# Design review: a minibinder for a Bacteroidia nucleotidyltransferase-like protein

Target, a nucleotidyltransferase-like protein (possibly a single domain): MVDDAKIESIIQSIIREFKTVGVDKVILFGSWAKGNASENSDIDLIVVAPKDDISSGFREKMNLYLRYNQHIKAFKAEVPIDLIVYTRAGFKKLLEMDSLFVRDILKTGKVLYEANNQGVA

Starting binder, 78 residues: SLAEEVAEWMESDDGWDKYYDYVRRKKAAGVTLDQLADQLEDALKEVNANPEVDFDASDADIRDLARFLILEVYPEIN

Backbone model:
């Protein structure tokens, strides 16, 4: 379908943007990852930032979110996008939880981009 | 007010813990997460209008941020 091709194009553009910014990982979850999305479904993304410390402060979490959200604001005009941003330590802590959210990500989430550090080191 | 609490959370080392406790108290009092997201959006707009607080964001960013704050606690409260 034309709308499905448009959504895939938007996702690829988002991936290119985050690759340029320098993130560790981009993960698709939710209905698009499960394959049961409609054309009005949110694109649900997790970004893992290249930051080792756990961002535990309220201001730090807000600033981290805003830093990465700015790079996808243009795409939000075309399709609803939910973004969640974790540090490396925060993502590790998330995966250690036994929650329905984490189970869903592990079962159906798709890693759309992962920095392979081989190209850096 | 919630705006005053948000400003405090932004400046304290334990602000996230205070926010988390606030969400738990509101959930126990019957406030839905959707209602809380709306309240956070309003509070963040008020904080943004306060020149004494180091915070500057567009209305669109504030709406997105309020939803993000809820999403960040969701795994921990379920």
């Amino acid at each position: 379908m034309v709308d499905d091709a448009k959504i895939e194009s938007i996702i690829q553009s988002i991936i290119r943007e985050f690759k340029t910014v320098g993130v560790d990982k981009v993960i698709l979850f939710g209905s698009w990852a499960k394959g049961n999305a409609s054309e009005n479904s949110d694109i649900d993304l997790i970004v893992v930032a290249p930051k080792d410390d756990i961002s535990s402060g309220f201001r730090e979490k807000m600033n981290l979110y805003l830093r990465y959200n700015q790079h996808i604001k243009a795409f939000k005009a075309e399709v609803p996008i939910d973004l969640i941003v974790y540090t490396r330590a925060g993502f590790k802590k998330l995966l250690e939880m036994d929650s329905l959210f984490v189970r869903d990500i592990l079962k159906t989430g798709k890693v759309l981009y992962e920095a392979n550090n081989q190209g850096v080191a | 007010s919630l705006a005053e609490e948000v400003a405090e959370w932004m400046e304290s080392d334990d602000g996230w813990d205070k926010y988390y406790d606030y969400v738990r108290r509101k959930k126990a009092a019957g406030v839905t997460l959707d209602q809380l997201a709306d309240q956070l959006e309003d509070a963040l707009k008020e904080v943004n209008a306060n020149p004494e607080v180091d915070f500057d964001a567009s209305d669109a960013d504030i709406r997105d941020l309020a939803r993000f704050l809820i999403l960040e606690v969701y795994p921990e409260i379920n």

The site centres on a helical target surface, where F58, M62, Y65 and L66 lie among the basic R59, K61, K73 and K76, and extends to I84, L94, M97 and F101. The binder's helices 1 and 2 gather around target F58, a loop meets target R59 and M62, and helix 4 runs across the rest. All structures and binding effects here are computed, not measured.

## Design 1: M10I

Variant M10I has a predicted affinity similar to that of the starting design. In helix 1, isoleucine keeps methionine's contacts with target F58, R59 and M62 but loses a backbone hydrogen bond to R59. Binder D54 gains a salt bridge to that arginine, which may compensate.

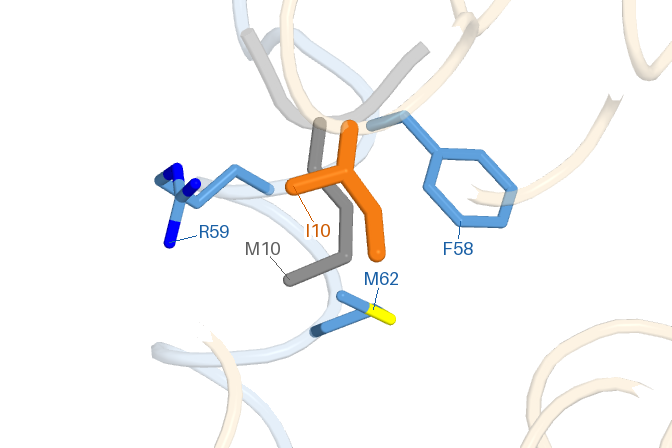
M10I beside target F58, R59 and M62, with the old side chain gray, the new one orange and target residues blue. Each close-up shows one of several predicted models, with close polar atoms joined by dashes; a bond that most other predictions lack is treated as absent in the text.

## Design 2: F55Q

Predicted binding by the F55Q variant resembles that of the start. The loop phenylalanine rests on target M62, whereas glutamine finds no lasting partner. The pose shifts, bringing binder A3 and A7 into the interface, perhaps offsetting the loss.

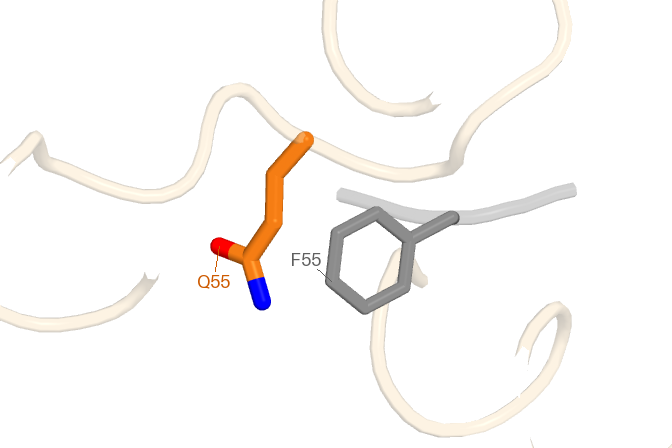
F55Q, with the old binder laid onto the new pose and no target residue close enough to draw.

## Design 3: F68Y

Relative to the start, F68Y leaves the modelled association about the same. This helix 4 ring stays against target Y65 and trades target K61 for I84, apparently an even exchange.

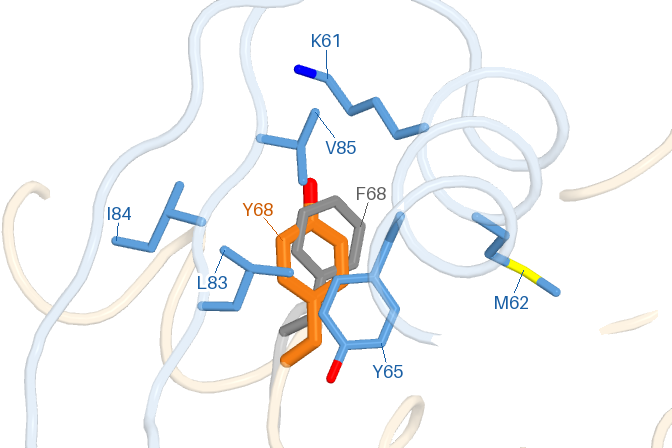
F68Y among target K61, Y65, L83 and I84.

## Design 4: W9G and E76D

Variant W9G/E76D is similar to the start in predicted affinity. In helix 1, glycine only grazes target F58, which tryptophan lay against. In helix 4, aspartate leaves target M97 and brushes L100 and F101. Neither original side chain appears essential.

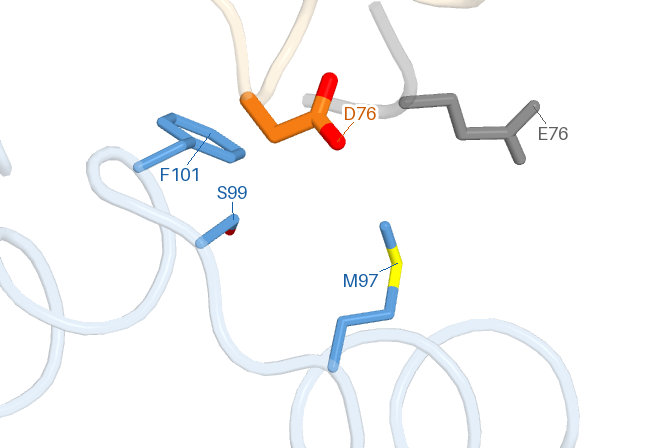
E76D near target M97, S99 and F101, with the old binder laid onto the new pose.

## Design 5: L71W

Computed binding by the L71W variant resembles that of the start, still the best design so far. The larger helix 4 side chain keeps target I84 and reaches F29 and F101, but the added hydrophobic contact brings no evident benefit.

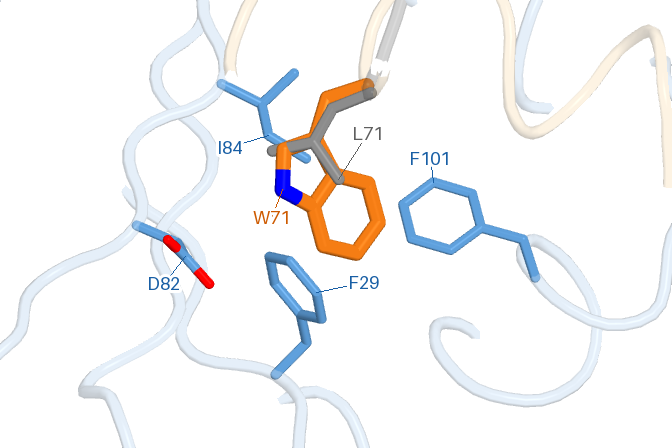
L71W with target F29, D82, I84 and F101.

## Design 6: M10I and P75A

Relative to the best design so far, M10I with P75A strengthens the predicted association, and both are carried forward. Binder I10 again meets target F58, R59 and M62, while A75 in helix 4 keeps target F101 and loses L94. Replacing proline may relax the helix. M10I alone was neutral, but without P75A alone, its effect cannot be separated from the pair's.

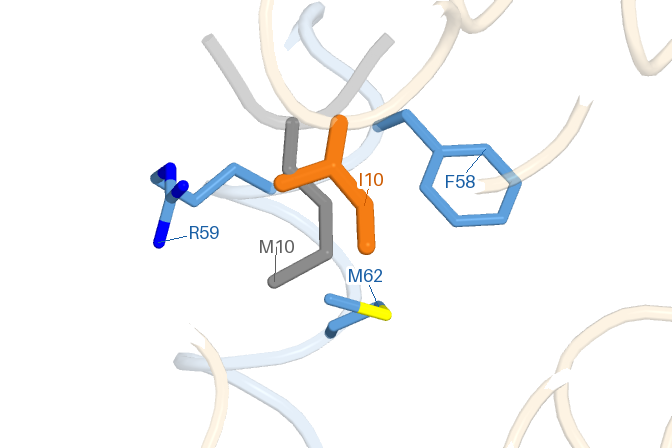
M10I against target F58, R59 and M62.

## Design 7: D54E and N78E

Variant D54E/N78E has lower predicted affinity than the best design so far. In the loop, E54 preserves the backbone hydrogen bond to target R59. At the binder's C-terminus, E78 gives up asparagine's contacts with target S99 and L100. That loss is a plausible cause, though either substitution could be responsible.

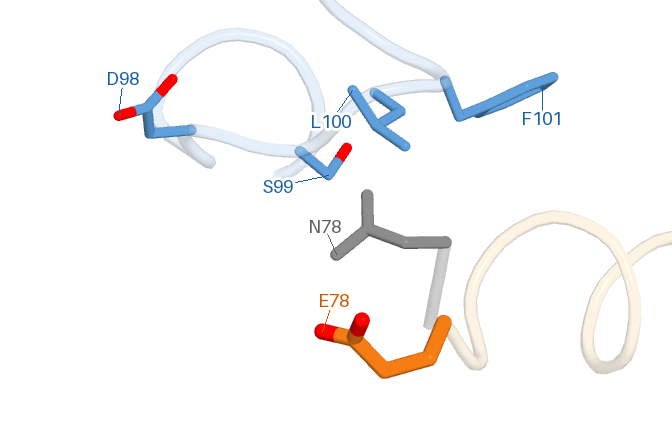
N78E near target D98, S99, L100 and F101.

## Design 8: I10W and G15Y

Predicted binding by the I10W/G15Y variant falls far behind that of the best design so far. Binder W10 keeps target R59 and M62 but loses F58. In helix 2, Y15 settles on target G57 and F58, where glycine made only glancing contact, and binder W16 and Y19 lose their hold on F58. Together, the bulky newcomers may crowd this cluster.

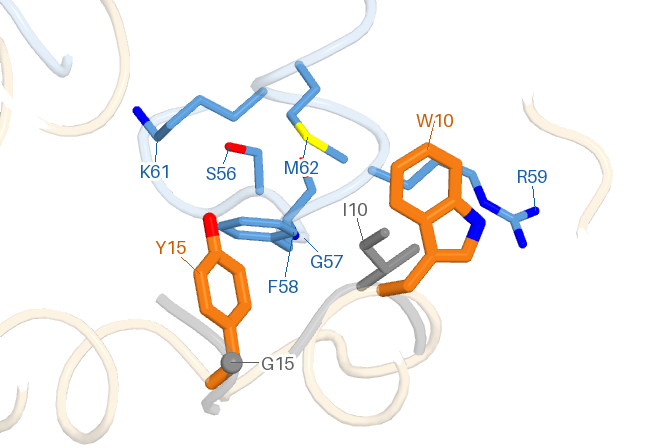
I10W and G15Y around target G57, F58, R59 and M62.

## Design 9: D64Y and E76S

Relative to the best design so far, D64Y with E76S weakens the modelled association. Both sit in helix 4. Tyrosine still touches target Y65 and K76 but forfeits aspartate's hydrogen bond to N69 and salt bridge to K76, while serine retains target M97. The missing carboxylate is the likelier cause, though it is not isolated here.

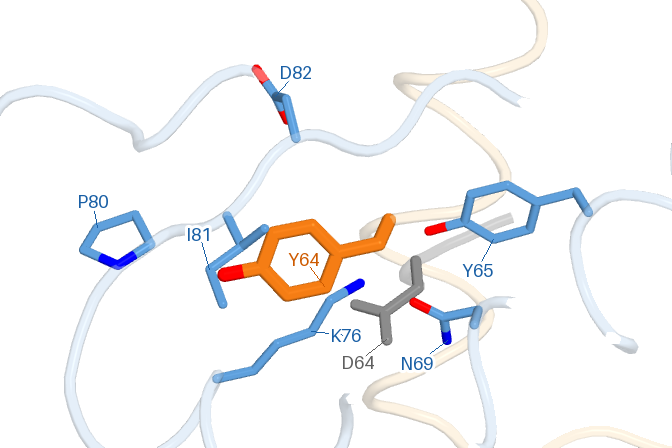
D64Y beside target Y65, N69 and K76.

## Design 10: Y20I

Variant Y20I has lower computed affinity than the best design so far. Neither side chain at this helix 2 position consistently reaches the target, and although binder N78 loses target S99, the contacts offer little explanation. Tyrosine may support the binder's own fold.

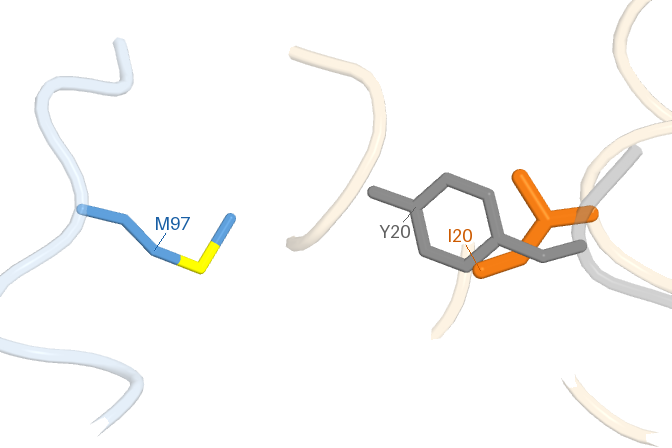
Y20I with target M97.

## Design 11: D64I

Predicted binding by the D64I variant trails that of the best design so far by a wide margin. Isoleucine lies against target Y65 and D82 but cannot form aspartate's polar bonds to N69 and K76. Binder D61 takes over those partners, apparently without making up the loss, and binder R67 loses its salt bridge to target D82.

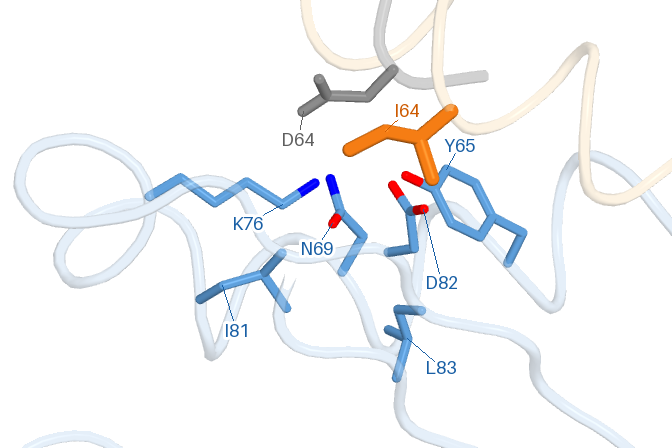
D64I among target Y65, N69, K76 and D82.

## Design 12: F55H

Relative to the best design so far, F55H greatly weakens the predicted association. The loop residue lets go of target M62, the pose shifts, and binder I10 loses target R59 and M62. F55Q caused a similar shift without penalty in the starting binder, so the cost may depend on the surrounding sequence or on histidine itself.

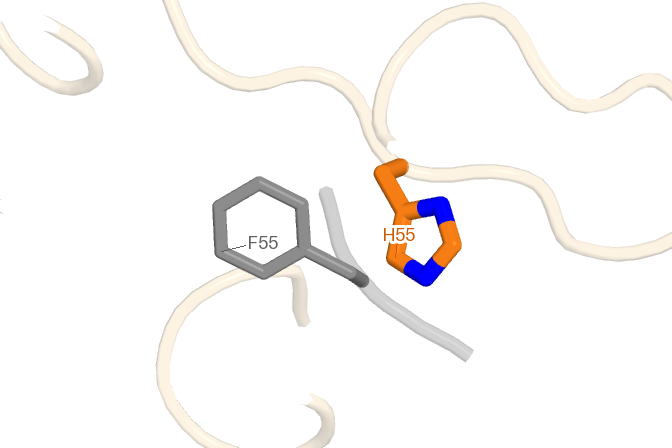
F55H, with the old binder laid onto the new pose and no target residue near enough to show.

## Design 13: F55W and A75D

Variant F55W/A75D has far lower predicted affinity than the best design so far. Tryptophan keeps target M62, but neighbouring binder D54 loses its backbone hydrogen bond to target R59. Aspartate abandons alanine's contact with target F101. Extra bulk in the loop, charge beside a hydrophobic ring, or both could explain the drop.

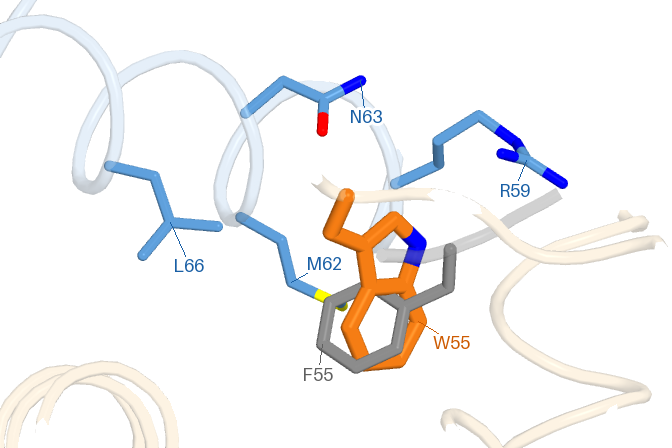
F55W near target R59, M62 and L66, with the old binder laid onto the new pose.

## Design 14: F68Y

Predicted binding by the F68Y variant surpasses that of the best design so far, so it joins M10I and P75A. Both rings contact target Y65 and I84, leaving the gain unexplained. The same substitution was neutral in design 3, which suggests that its value depends on the rest of the binder.

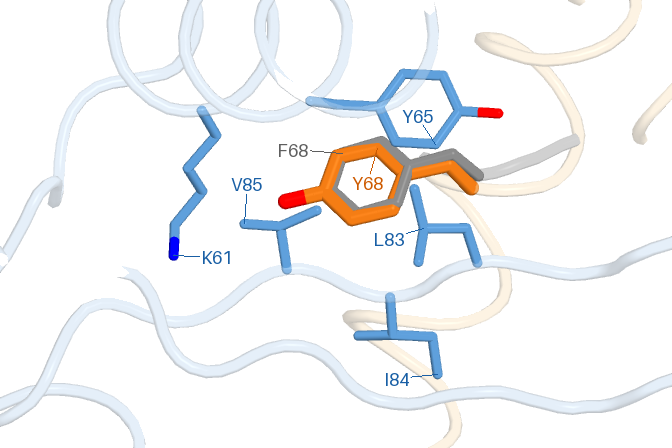
F68Y beside target Y65, L83 and I84.

## Design 15: W16D

Relative to the best design so far, W16D weakens the computed association. The helix 2 tryptophan covers target G57, F58 and K61, whereas aspartate offers only a salt bridge to K61. The charge pair seems a poor replacement for broad aromatic contact.

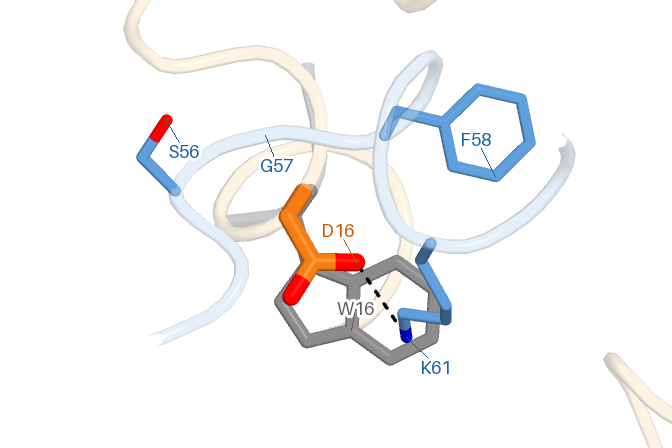
W16D with target S56, G57, F58 and K61.

## Design 16: D64E

Variant D64E has much lower predicted affinity than the best design so far. Glutamate keeps the bonds to target N69 and K76 but loses the backbone hydrogen bond to Y65, and binder R67 loses its salt bridges to target D42 and D82. With charge unchanged, the longer side chain probably upsets the local geometry.

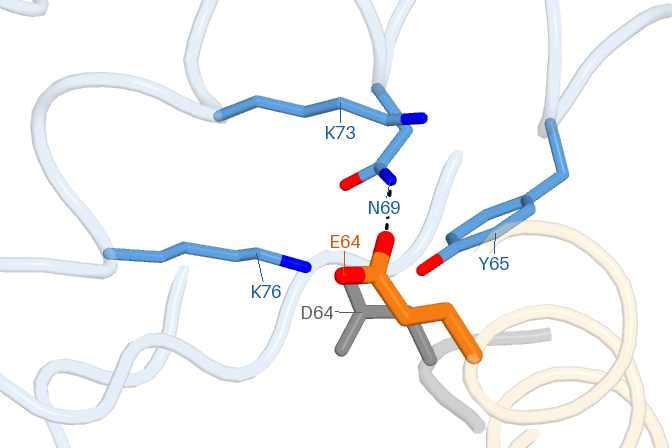
D64E near target Y65, N69, K73 and K76.

## Design 17: V6K and D54E

Modelled binding by the V6K/D54E variant falls far short of the best design so far. In helix 1, lysine loses valine's faint contact with target F58, while E54 keeps the backbone hydrogen bond to target R59. Binder W16 also loses target G57. These small changes do not explain so large a drop, and neither substitution is tested alone.

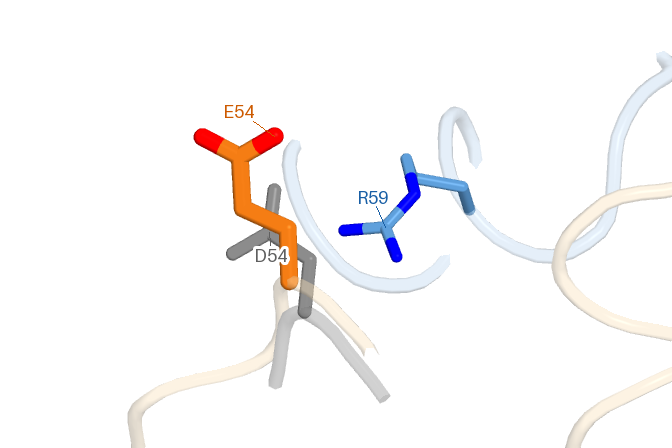
D54E beside target R59.

## Design 18: Y68D

Relative to the best design so far, Y68D strengthens the predicted association and is kept. Tyrosine rested on target Y65 and I84. Aspartate stays against Y65, hydrogen-bonds to it and to the target's L83 backbone, and forms a salt bridge with target K76. These polar bonds appear to outweigh the like charge of nearby target D82.

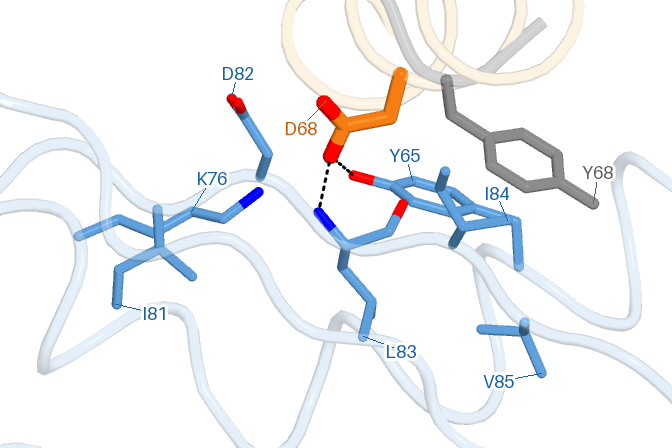
Y68D among target Y65, K76, D82, L83 and I84.

## The final design

Design 18 is the best overall. It carries M10I, P75A and F68D (by way of tyrosine), and is predicted to bind far better than the start, with a confidently modelled interface.

Final sequence: SLAEEVAEWIESDDGWDKYYDYVRRKKAAGVTLDQLADQLEDALKEVNANPEVDFDASDADIRDLARDLILEVYAEIN

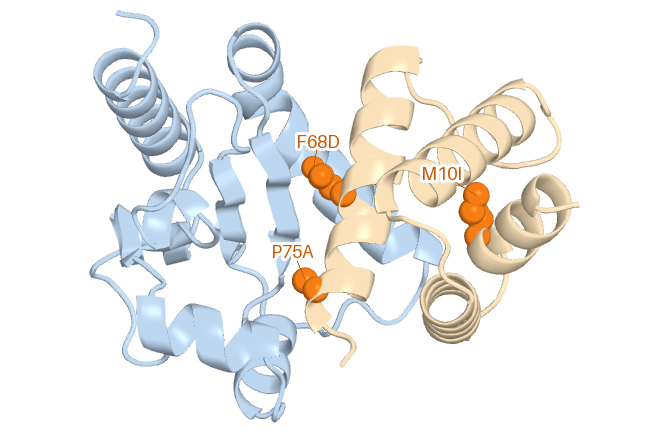
The whole final complex, with the target pale blue, the binder pale orange and side chains that differ from the start as orange spheres.

## What this target wants

The predictions favor hydrophobic cover over target F58 and M62, supplied by binder I10, W16, Y19, F55, L65 and L69. Binder W9 appears dispensable, and F55 is the safest loop residue, although glutamine is tolerated in the starting sequence.

Around target Y65, N69 and K76, they favor short acidic side chains at binder positions 64 and 68. Every design replacing D64 fares worse, even with glutamate. Salt bridges flank this pair, from binder D61 to target K73, R67 to target D42 and D82, and E72 to target K61. Beside target F101, a small, nonpolar A75 is favored in combination with I10.

The predictions argue against W16D, Y20I and F55H, and against the pairs I10W/G15Y, F55W/A75D, D54E/N78E and V6K/D54E, whose individual effects remain unresolved.